Designing an antibody Fv against a DUF2283 domain-containing protein

The target is a DUF2283 domain-containing protein from Euryarchaeota: MEISYDPKYDVMYIKFSDAKIVDTVEVDEGIIIDYGEHGEIVGIEIINASVRIKPKPLSEITIKIEEQAAP

The starting Fv, with heavy (HC) and light (LC) chains each numbered sequentially: VH: EVQLVQSGAEVKKPGASVKVSCKASGYTFTSYSMHWVRQAPGQGLEWIGYIKLRLDIITYARKFQGRVTMTADTSTSTVYMELSSLRSEDTAVYYCARASFETGGGFDYWGQGTLVTVSS VL: DVQVTQSPSSLSASVGDRVTITCRSSQSLYTIQRKNKLSWYLHKPGKAPQLLIYEASNRASGVPDRFSGSGSGTDFTLTISSLQPEDFATYYCQQILLNPYTFGQGTKVEIK

Predicted structure:
Amino acid sequence: MEISYDPKYDVMYIKFSDAKIVDTVEVDEGIIIDYGEHGEIVGIEIINASVRIKPKPLSEITIKIEEQAAP
Amino acid sequence: EVQLVQSGAEVKKPGASVKVSCKASGYTFTSYSMHWVRQAPGQGLEWIGYIKLRLDIITYARKFQGRVTMTADTSTSTVYMELSSLRSEDTAVYYCARASFETGGGFDYWGQGTLVTVSS
Amino acid sequence: DVQVTQSPSSLSASVGDRVTITCRSSQSLYTIQRKNKLSWYLHKPGKAPQLLIYEASNRASGVPDRFSGSGSGTDFTLTISSLQPEDFATYYCQQILLNPYTFGQGTKVEIK
């Protein structure tokens, strides 16, 4: 999974795979889903990201993977 | 050869509904989206909405939300657009247009247009 | 809504002239996939519009080399390098990033 942000255009992308994009759909204002051939989500585009995702600008991303409790 | 053939001209009274058809041929119908665009006399082009047949997703411009319904019949490769509660400002030529991701969502083939006249 | 403004609204030109039409968007049309979601169309009276350029700079299939598109973000240009008799028409740009997919007001190219 790759997260990218272009501060010049204020566009954020969350990429889940390298599959070929065959369709795109705006599912809410400024939130666009890229679909692959089998209906899988390839990525999510967020337009005007600093307005839609607070805080701003993006300077740190933390990915928390929930650890299963040890037996 | 890709062709989009639309139904004929319509004359309607205010408050009525109109349903315009767009029959597609020459390509895999379900692999492309179909858009509707209109042009009122002396005006520019105005986008109404689309149906994405692969995903079975329909989206309307906010201005038309609640008055427009788009449907498709895959057995006849035909898309329909119905506009209700017609007003005189709905007088326009209505176009269907095909788009795909490969053309960046650009409308690469268009129907011949259907004149809808709304008058008392 | 995203506003898309063309300039000029009309122009007069002769066969062989270089023609430039601009399109300015009220917000950026650039995606992280490095694509500008801007199309150009040619429209003649009594005919359906014809796609010329997609994603700002790619010529559609069958479109002559004299048509080219450029620009990024908010400012875009359609150039016709040597105007031909069949090019006298109205030209539209359209943004296809955000609902509603807005067209410019059009640029009428007339014979001088």

All structures and binding effects described here are computed rather than measured.

The first trial is HC Y50R/E102I. HC Y50 only grazes target V25 and E26, and HC E102 has no stable contact. Where these mutations are made, predicted affinity falls sharply, and the starting design remains the parent sequence. The variant cannot be placed reliably on the target, so the cause is unclear and neither mutation can be singled out.

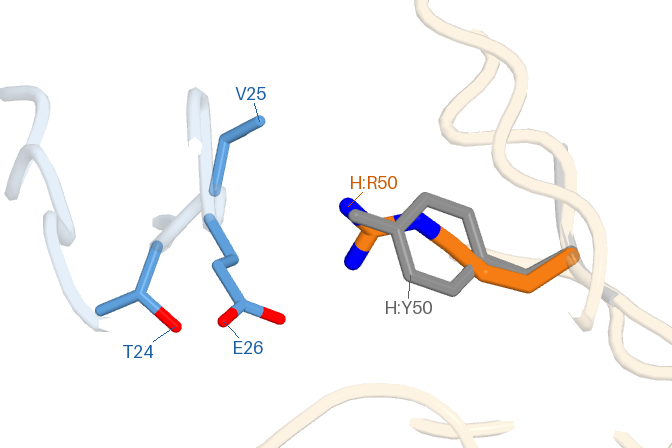
HC Y50R overlaid on the parent's pose, with the old side chain gray, the new one orange, and target T24, V25 and E26 blue. Each close-up shows one of several predicted models, with close polar atoms joined by dashes; the text counts only contacts that most of the models share.

LC S28D changes a serine that lightly brushes target Y9. What happens to predicted binding is that it stays put, and the mutation is not kept. The aspartate rests more fully against Y9, but this extra contact appears to be worth little.

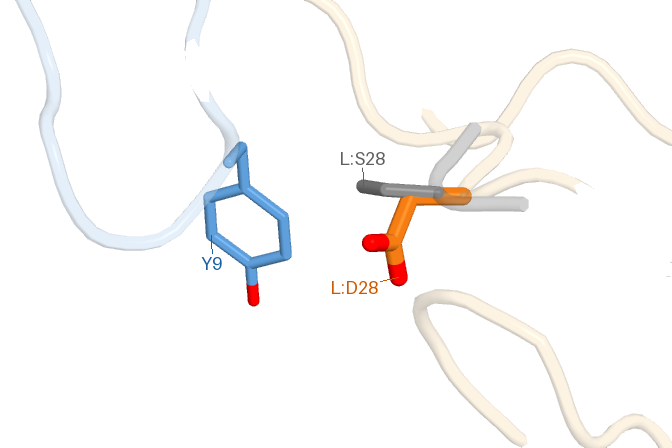
LC S28D beside target Y9.

HC F101W/LC Y30R replaces two aromatic residues: HC F101 lies against target I21, V22 and T24, and LC Y30 against target Y9. The computed verdict on this pair is neutral, and the parent sequence stands. The tryptophan keeps I21 and V22 and hydrogen-bonds to the I21 backbone but loses T24, while the arginine still meets Y9. Gains and losses may cancel.

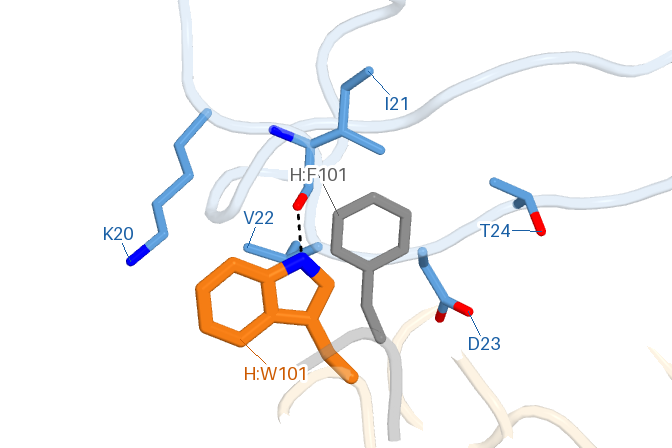
HC F101W with target residues K20 through T24.

LC Q33M alters a glutamine at the fringe of target Y13 and E45. In the model, this variant seems to bind about as strongly as the parent sequence and is set aside. The methionine settles against target I21, and LC S72 gains a hydrogen bond to target Y9. Exchanging a polar group for a nonpolar contact apparently brings no net benefit here.

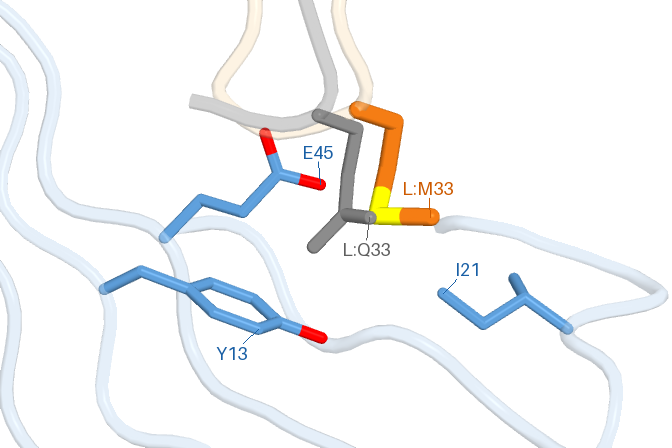
LC Q33M among target Y13, I21 and E45.

LC Q27S shortens a residue that hydrogen-bonds to target N48. The mutation is predicted to spare affinity and is not carried forward. The serine makes no lasting contact, while the bond from LC S72 to target Y9 appears again. Either the N48 bond contributes little or the new bond offsets its loss.

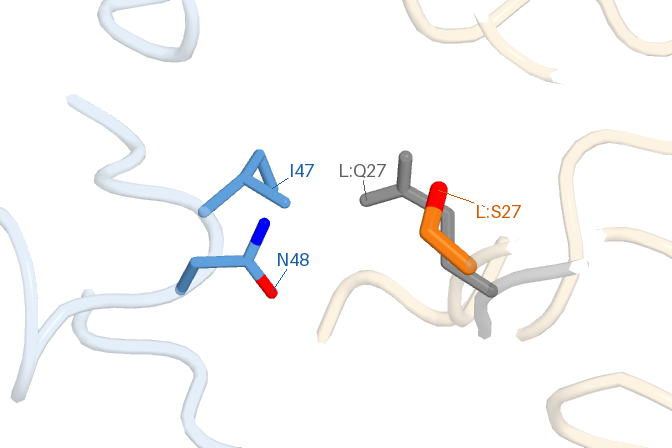
LC Q27S near target I47 and N48.

LC L98W/N99K changes neighbors in CDR-L3, where L98 skims target E26 and G30 and the N99 backbone hydrogen-bonds to target E26. The change decreases predicted affinity and is dropped. No dependable bound structure emerges. Added bulk or charge could disturb the loop that positions the backbone bond, but either mutation might be responsible.

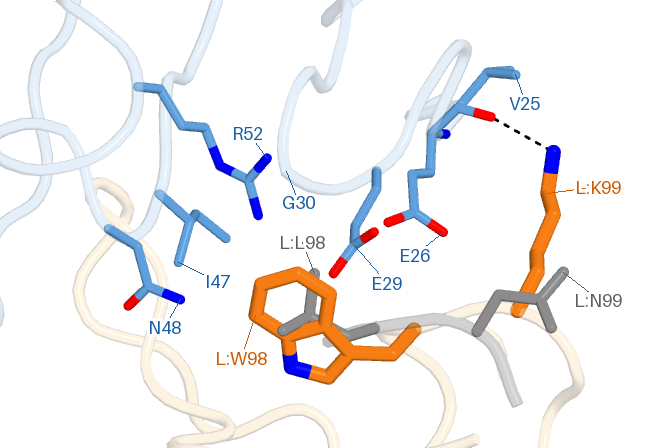
LC L98W/N99K with nearby target residues including E26, E29, G30 and I47.

LC Y30W enlarges the ring that sits against target Y9. Where this mutation is made, modelled affinity is preserved, and the parent sequence keeps its tyrosine. Tryptophan contacts the same residue, which suggests that a larger ring finds little more to grip.

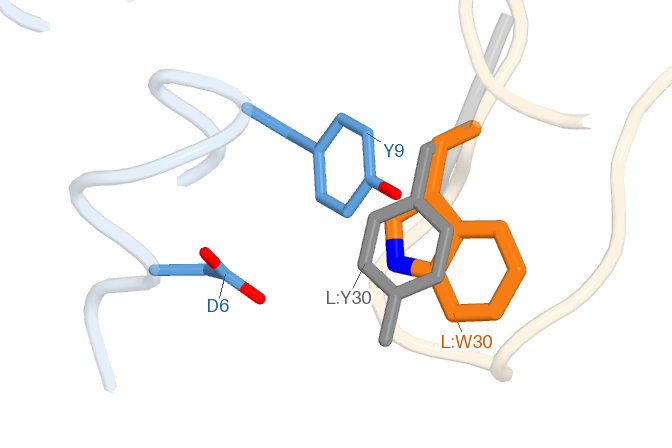
LC Y30W beside target D6 and Y9.

In LC T31R/L97I, the original threonine is in marginal contact with target E45 and the leucine leans on target I47. Predicted binding stays put, so neither mutation is kept. The arginine contacts target I32 and forms salt bridges with target D34 and E45, and the isoleucine retains I47. LC L98 also picks up target E29, while LC Q27 loses its bond to target N48. The cost of stripping water from the charged groups may offset the new salt bridges.

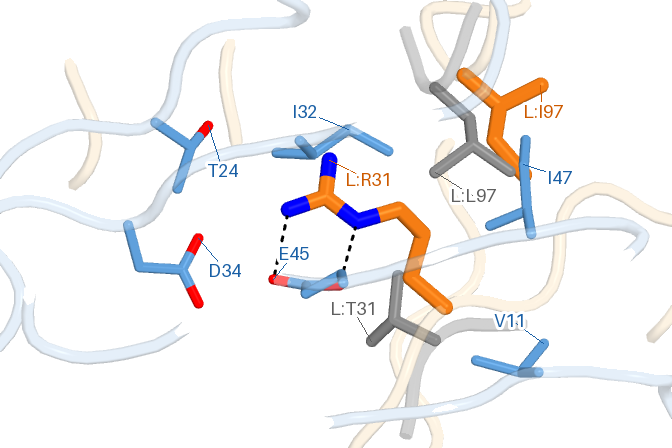
LC T31R/L97I with target residues including I32, D34, E45 and I47.

LC Y30N/I32V shrinks two CDR-L1 side chains, the first touching target Y9 and the second target V11 and Y13. The predicted verdict is neutral, leaving the parent sequence unchanged. Both replacements keep those partners, and the valine adds target E45, which may be why the smaller pair is tolerated.

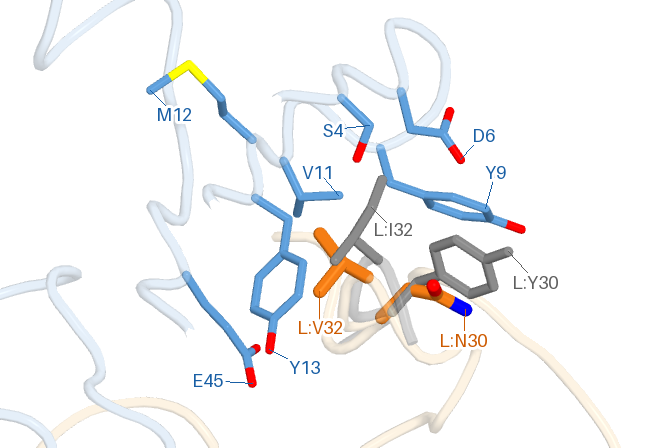
LC Y30N/I32V with target residues including Y9, V11, Y13 and E45.

LC T31S removes a methyl group from the threonine that just reaches target E45. The variant is predicted to bind more strongly than the parent sequence and takes its place. The serine hydrogen-bonds to E45 and sits against target V11, and the LC Q33 backbone also bonds to E45. LC I32 gains contact with target I32 and loses target Y13, while HC K52 loses target V25. A small, unbranched side chain probably lets the loop seat itself for better hydrogen bonding, in a way that threonine and arginine do not.

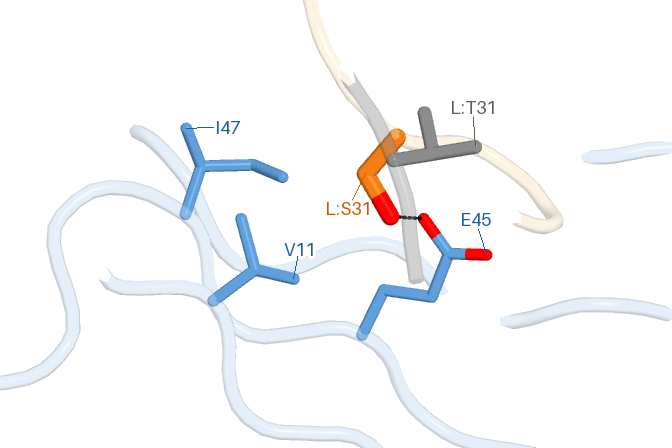
LC T31S among target V11, E45 and I47.

HC L55I/LC I32L swaps two side chains for their isomers. HC L55 rests on target D23 and Y35, while LC I32 touches target I32 and bonds through its backbone to target E45. The pair compromises predicted affinity and is discarded. HC I55 keeps its partners, but LC L32 shifts onto target V11, M12 and Y13, retaining its backbone bond. LC S31 loses V11, the LC Q33 backbone loses E45, and HC K52 no longer lies against D23. A rearranged CDR-L1 may be the cause, though this trial alone cannot separate the mutations.

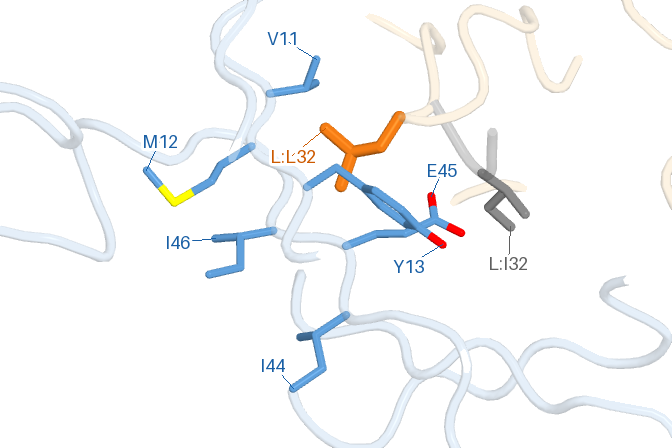
LC I32L, with the parent overlaid on the variant's pose, near target V11, M12, Y13 and E45.

LC Q33N shortens a glutamine that now hydrogen-bonds to target Y13, touches target I21 and bonds through its backbone to target E45. The change decreases computed affinity, so glutamine stays. The asparagine only grazes target I21 and D34. LC S31 and LC I32 lose target V11 and I32 respectively, although HC K52 regains target V25. Reach probably matters, since the longer methionine is tolerated in the earlier parent sequence.

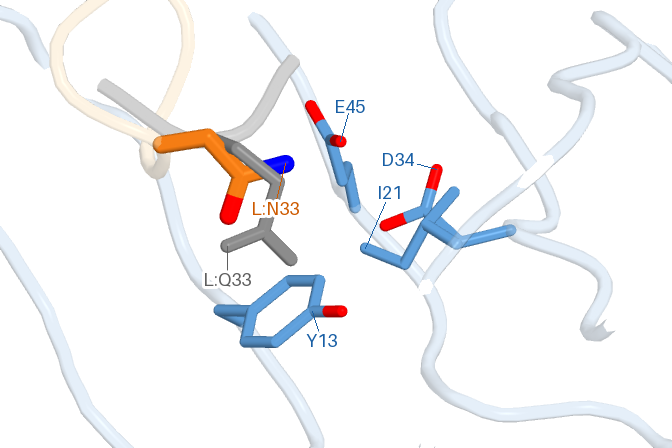
LC Q33N with target Y13, I21, D34 and E45.

HC F101I removes the ring covering target I21, V22 and T24. With this mutation, predicted affinity is preserved, and the parent sequence stands. The isoleucine makes only faint contact with I21 and V22, while LC I32 picks up T24. The ring seems less important than its contacts suggest.

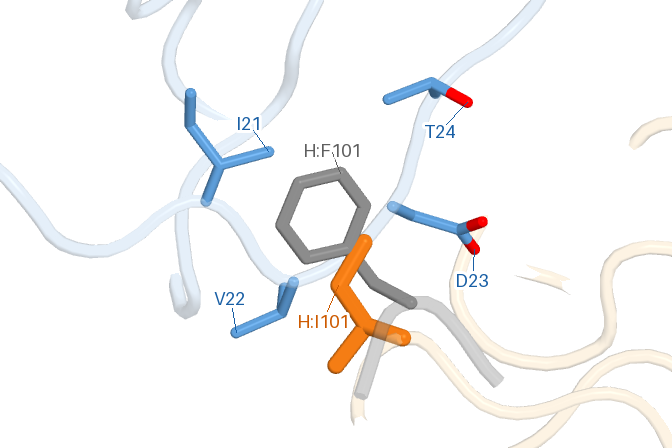
HC F101I beside target I21, V22, D23 and T24.

HC L55I is next tried alone, at the leucine touching target D23 and Y35. Modelled binding stays level, and the leucine is retained. Isoleucine makes the same contacts, which points to LC I32L as the likely source of the loss when the two are combined.

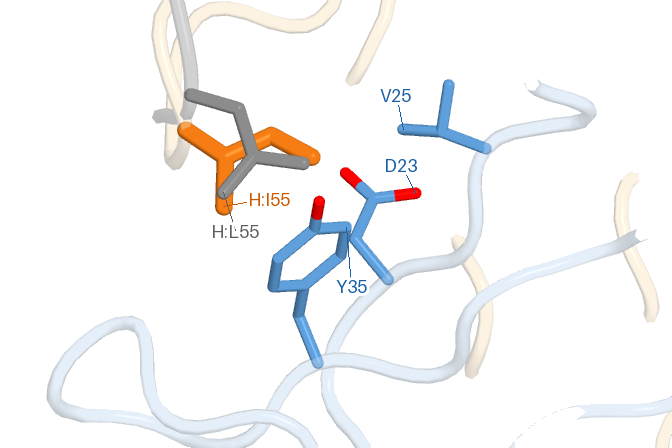
HC L55I with target D23, V25 and Y35.

LC Y30T/N99F changes the tyrosine against target Y9 and the asparagine whose backbone bonds to target E26. The computed verdict is strongly unfavorable, and the pair is dropped. There is no trustworthy pose from which to read contacts. Suspicion falls on LC N99F, because LC position 30 accepts several other residues and both variants that replace LC N99 fare badly, but no trial isolates it.

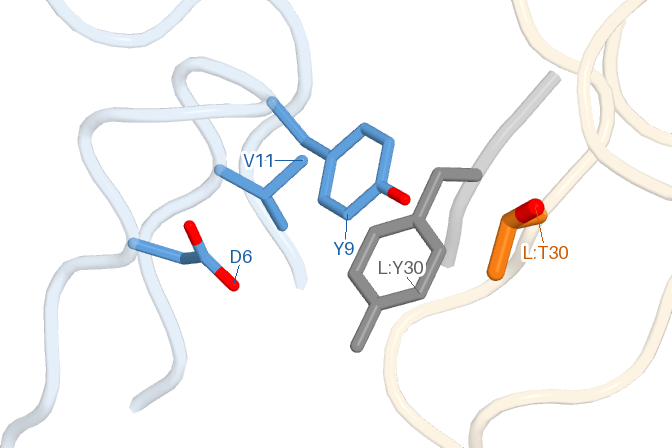
LC Y30T near target D6, Y9 and V11.

HC K52Y replaces a lysine that lies along target D23 and T24, forming a salt bridge with D23 and a hydrogen bond to the T24 backbone. The variant is expected to bind less strongly than the parent sequence and is not kept. The tyrosine hydrogen-bonds to D23 and touches D23 and target V25, but has no bond to T24. Its neighbors adjust: HC R54 leaves target V22 for a salt bridge with D23, HC L55 moves from D23 to V25, and HC F101 reaches D23. These contacts apparently cannot replace a lysine that satisfies both an acid and the adjacent backbone.

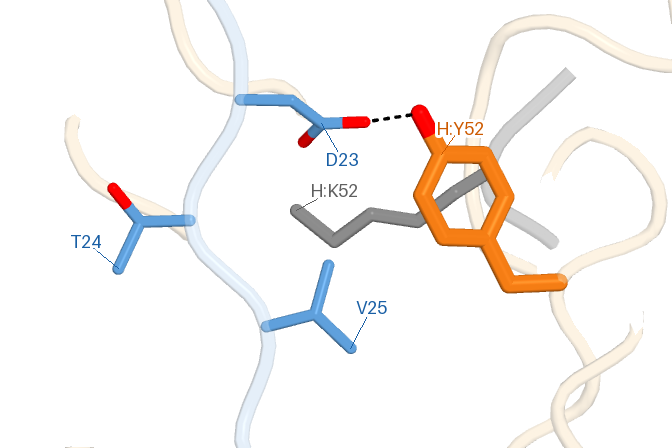
HC K52Y beside target D23, T24 and V25.

HC I57V/LC Y30F trims a carbon from the isoleucine on target V25 and the hydroxyl from the tyrosine on target Y9. The pair boosts predicted affinity and enters the parent sequence. Both new residues keep their partners, and LC R34 gains a salt bridge with target D6. Losing the hydroxyl may help that bridge form, but neither mutation can be credited alone.

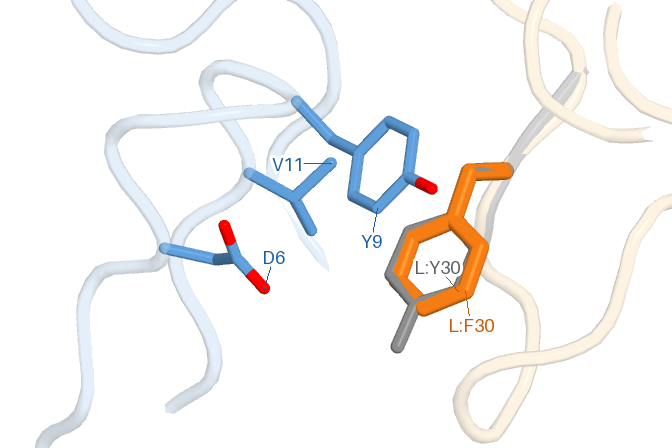
LC Y30F with target D6, Y9 and V11.

HC S100D/LC K37Q changes two residues with no persistent target contact. The change increases predicted affinity, and both mutations are carried forward. Neither new residue holds a target contact either. Elsewhere, LC I32 moves from target I32 onto target V11, M12 and Y13, LC S31 loses V11, and LC Q33 loses its hydrogen bond to Y13. These shifts do not explain the gain, since similar ones accompany the loss with HC L55I/LC I32L. The binder's more negative charge or altered loop support may contribute.

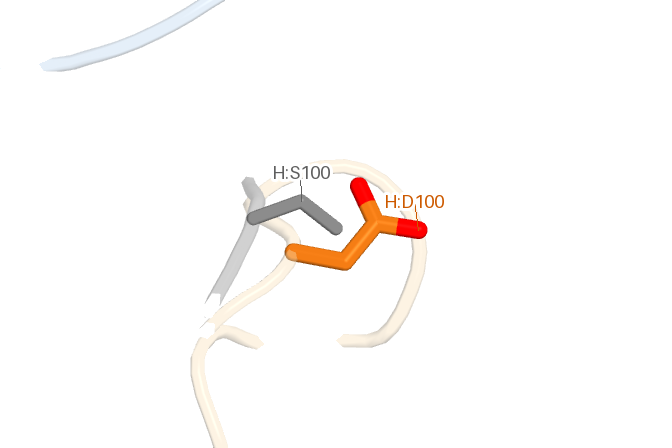
HC S100D, with no target residue close enough to show.

The best design overall carries HC I57V/S100D and LC Y30F/T31S/K37Q, and it is predicted, with a confidently modelled interface, to bind far better than the start: VH: EVQLVQSGAEVKKPGASVKVSCKASGYTFTSYSMHWVRQAPGQGLEWIGYIKLRLDVITYARKFQGRVTMTADTSTSTVYMELSSLRSEDTAVYYCARADFETGGGFDYWGQGTLVTVSS VL: DVQVTQSPSSLSASVGDRVTITCRSSQSLFSIQRKNQLSWYLHKPGKAPQLLIYEASNRASGVPDRFSGSGSGTDFTLTISSLQPEDFATYYCQQILLNPYTFGQGTKVEIK

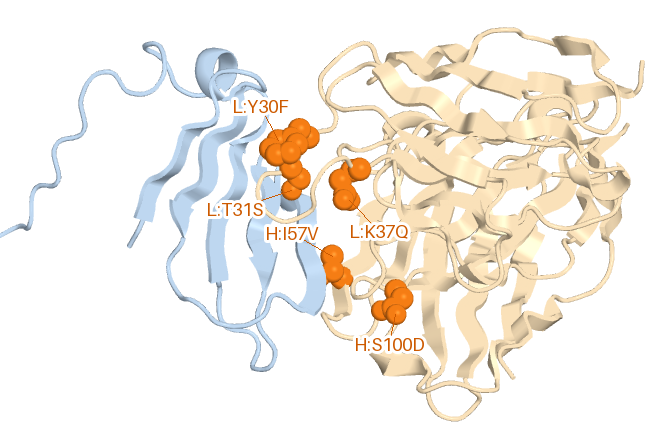
The whole final complex, with the target pale blue, the binder pale orange and side chains that differ from the start as orange spheres.

The predictions favor a binder that holds the target's I21 to V25 stretch with its heavy chain. Lysine is preferred at HC 52, where it pairs with target D23 and bonds to the T24 backbone. Around it, HC R54 contacts target V22, leucine or isoleucine suits HC 55 against target Y35, and valine suffices at HC 57 against target V25. HC F101 covers much of this stretch but tolerates other hydrophobic residues, and in the final model HC E102 forms a salt bridge with target K20.

On the light chain, the predictions favor a closely fitted CDR-L1. Serine at LC 31, bonded to target E45, is the only improvement traced to a single mutation. LC 32 appears to suit a beta-branched hydrophobic residue near target V11 and Y13, and LC 33 a side chain long enough to reach target I21. LC 30 is permissive against target Y9, with phenylalanine favored in combination with HC I57V. HC S100D/LC K37Q is likewise supported only as a pair. In CDR-L3, the leucines at LC 97 and 98 cover target I47, and the LC N99 backbone holds target E26.

The predictions argue against HC K52Y, LC Q33N and probably LC I32L, as well as HC Y50R/E102I and both pairs that replace LC N99. Larger rings and added salt bridges do not reliably improve computed binding to this target, and the gains come from modest changes in and around the loops that already contact it.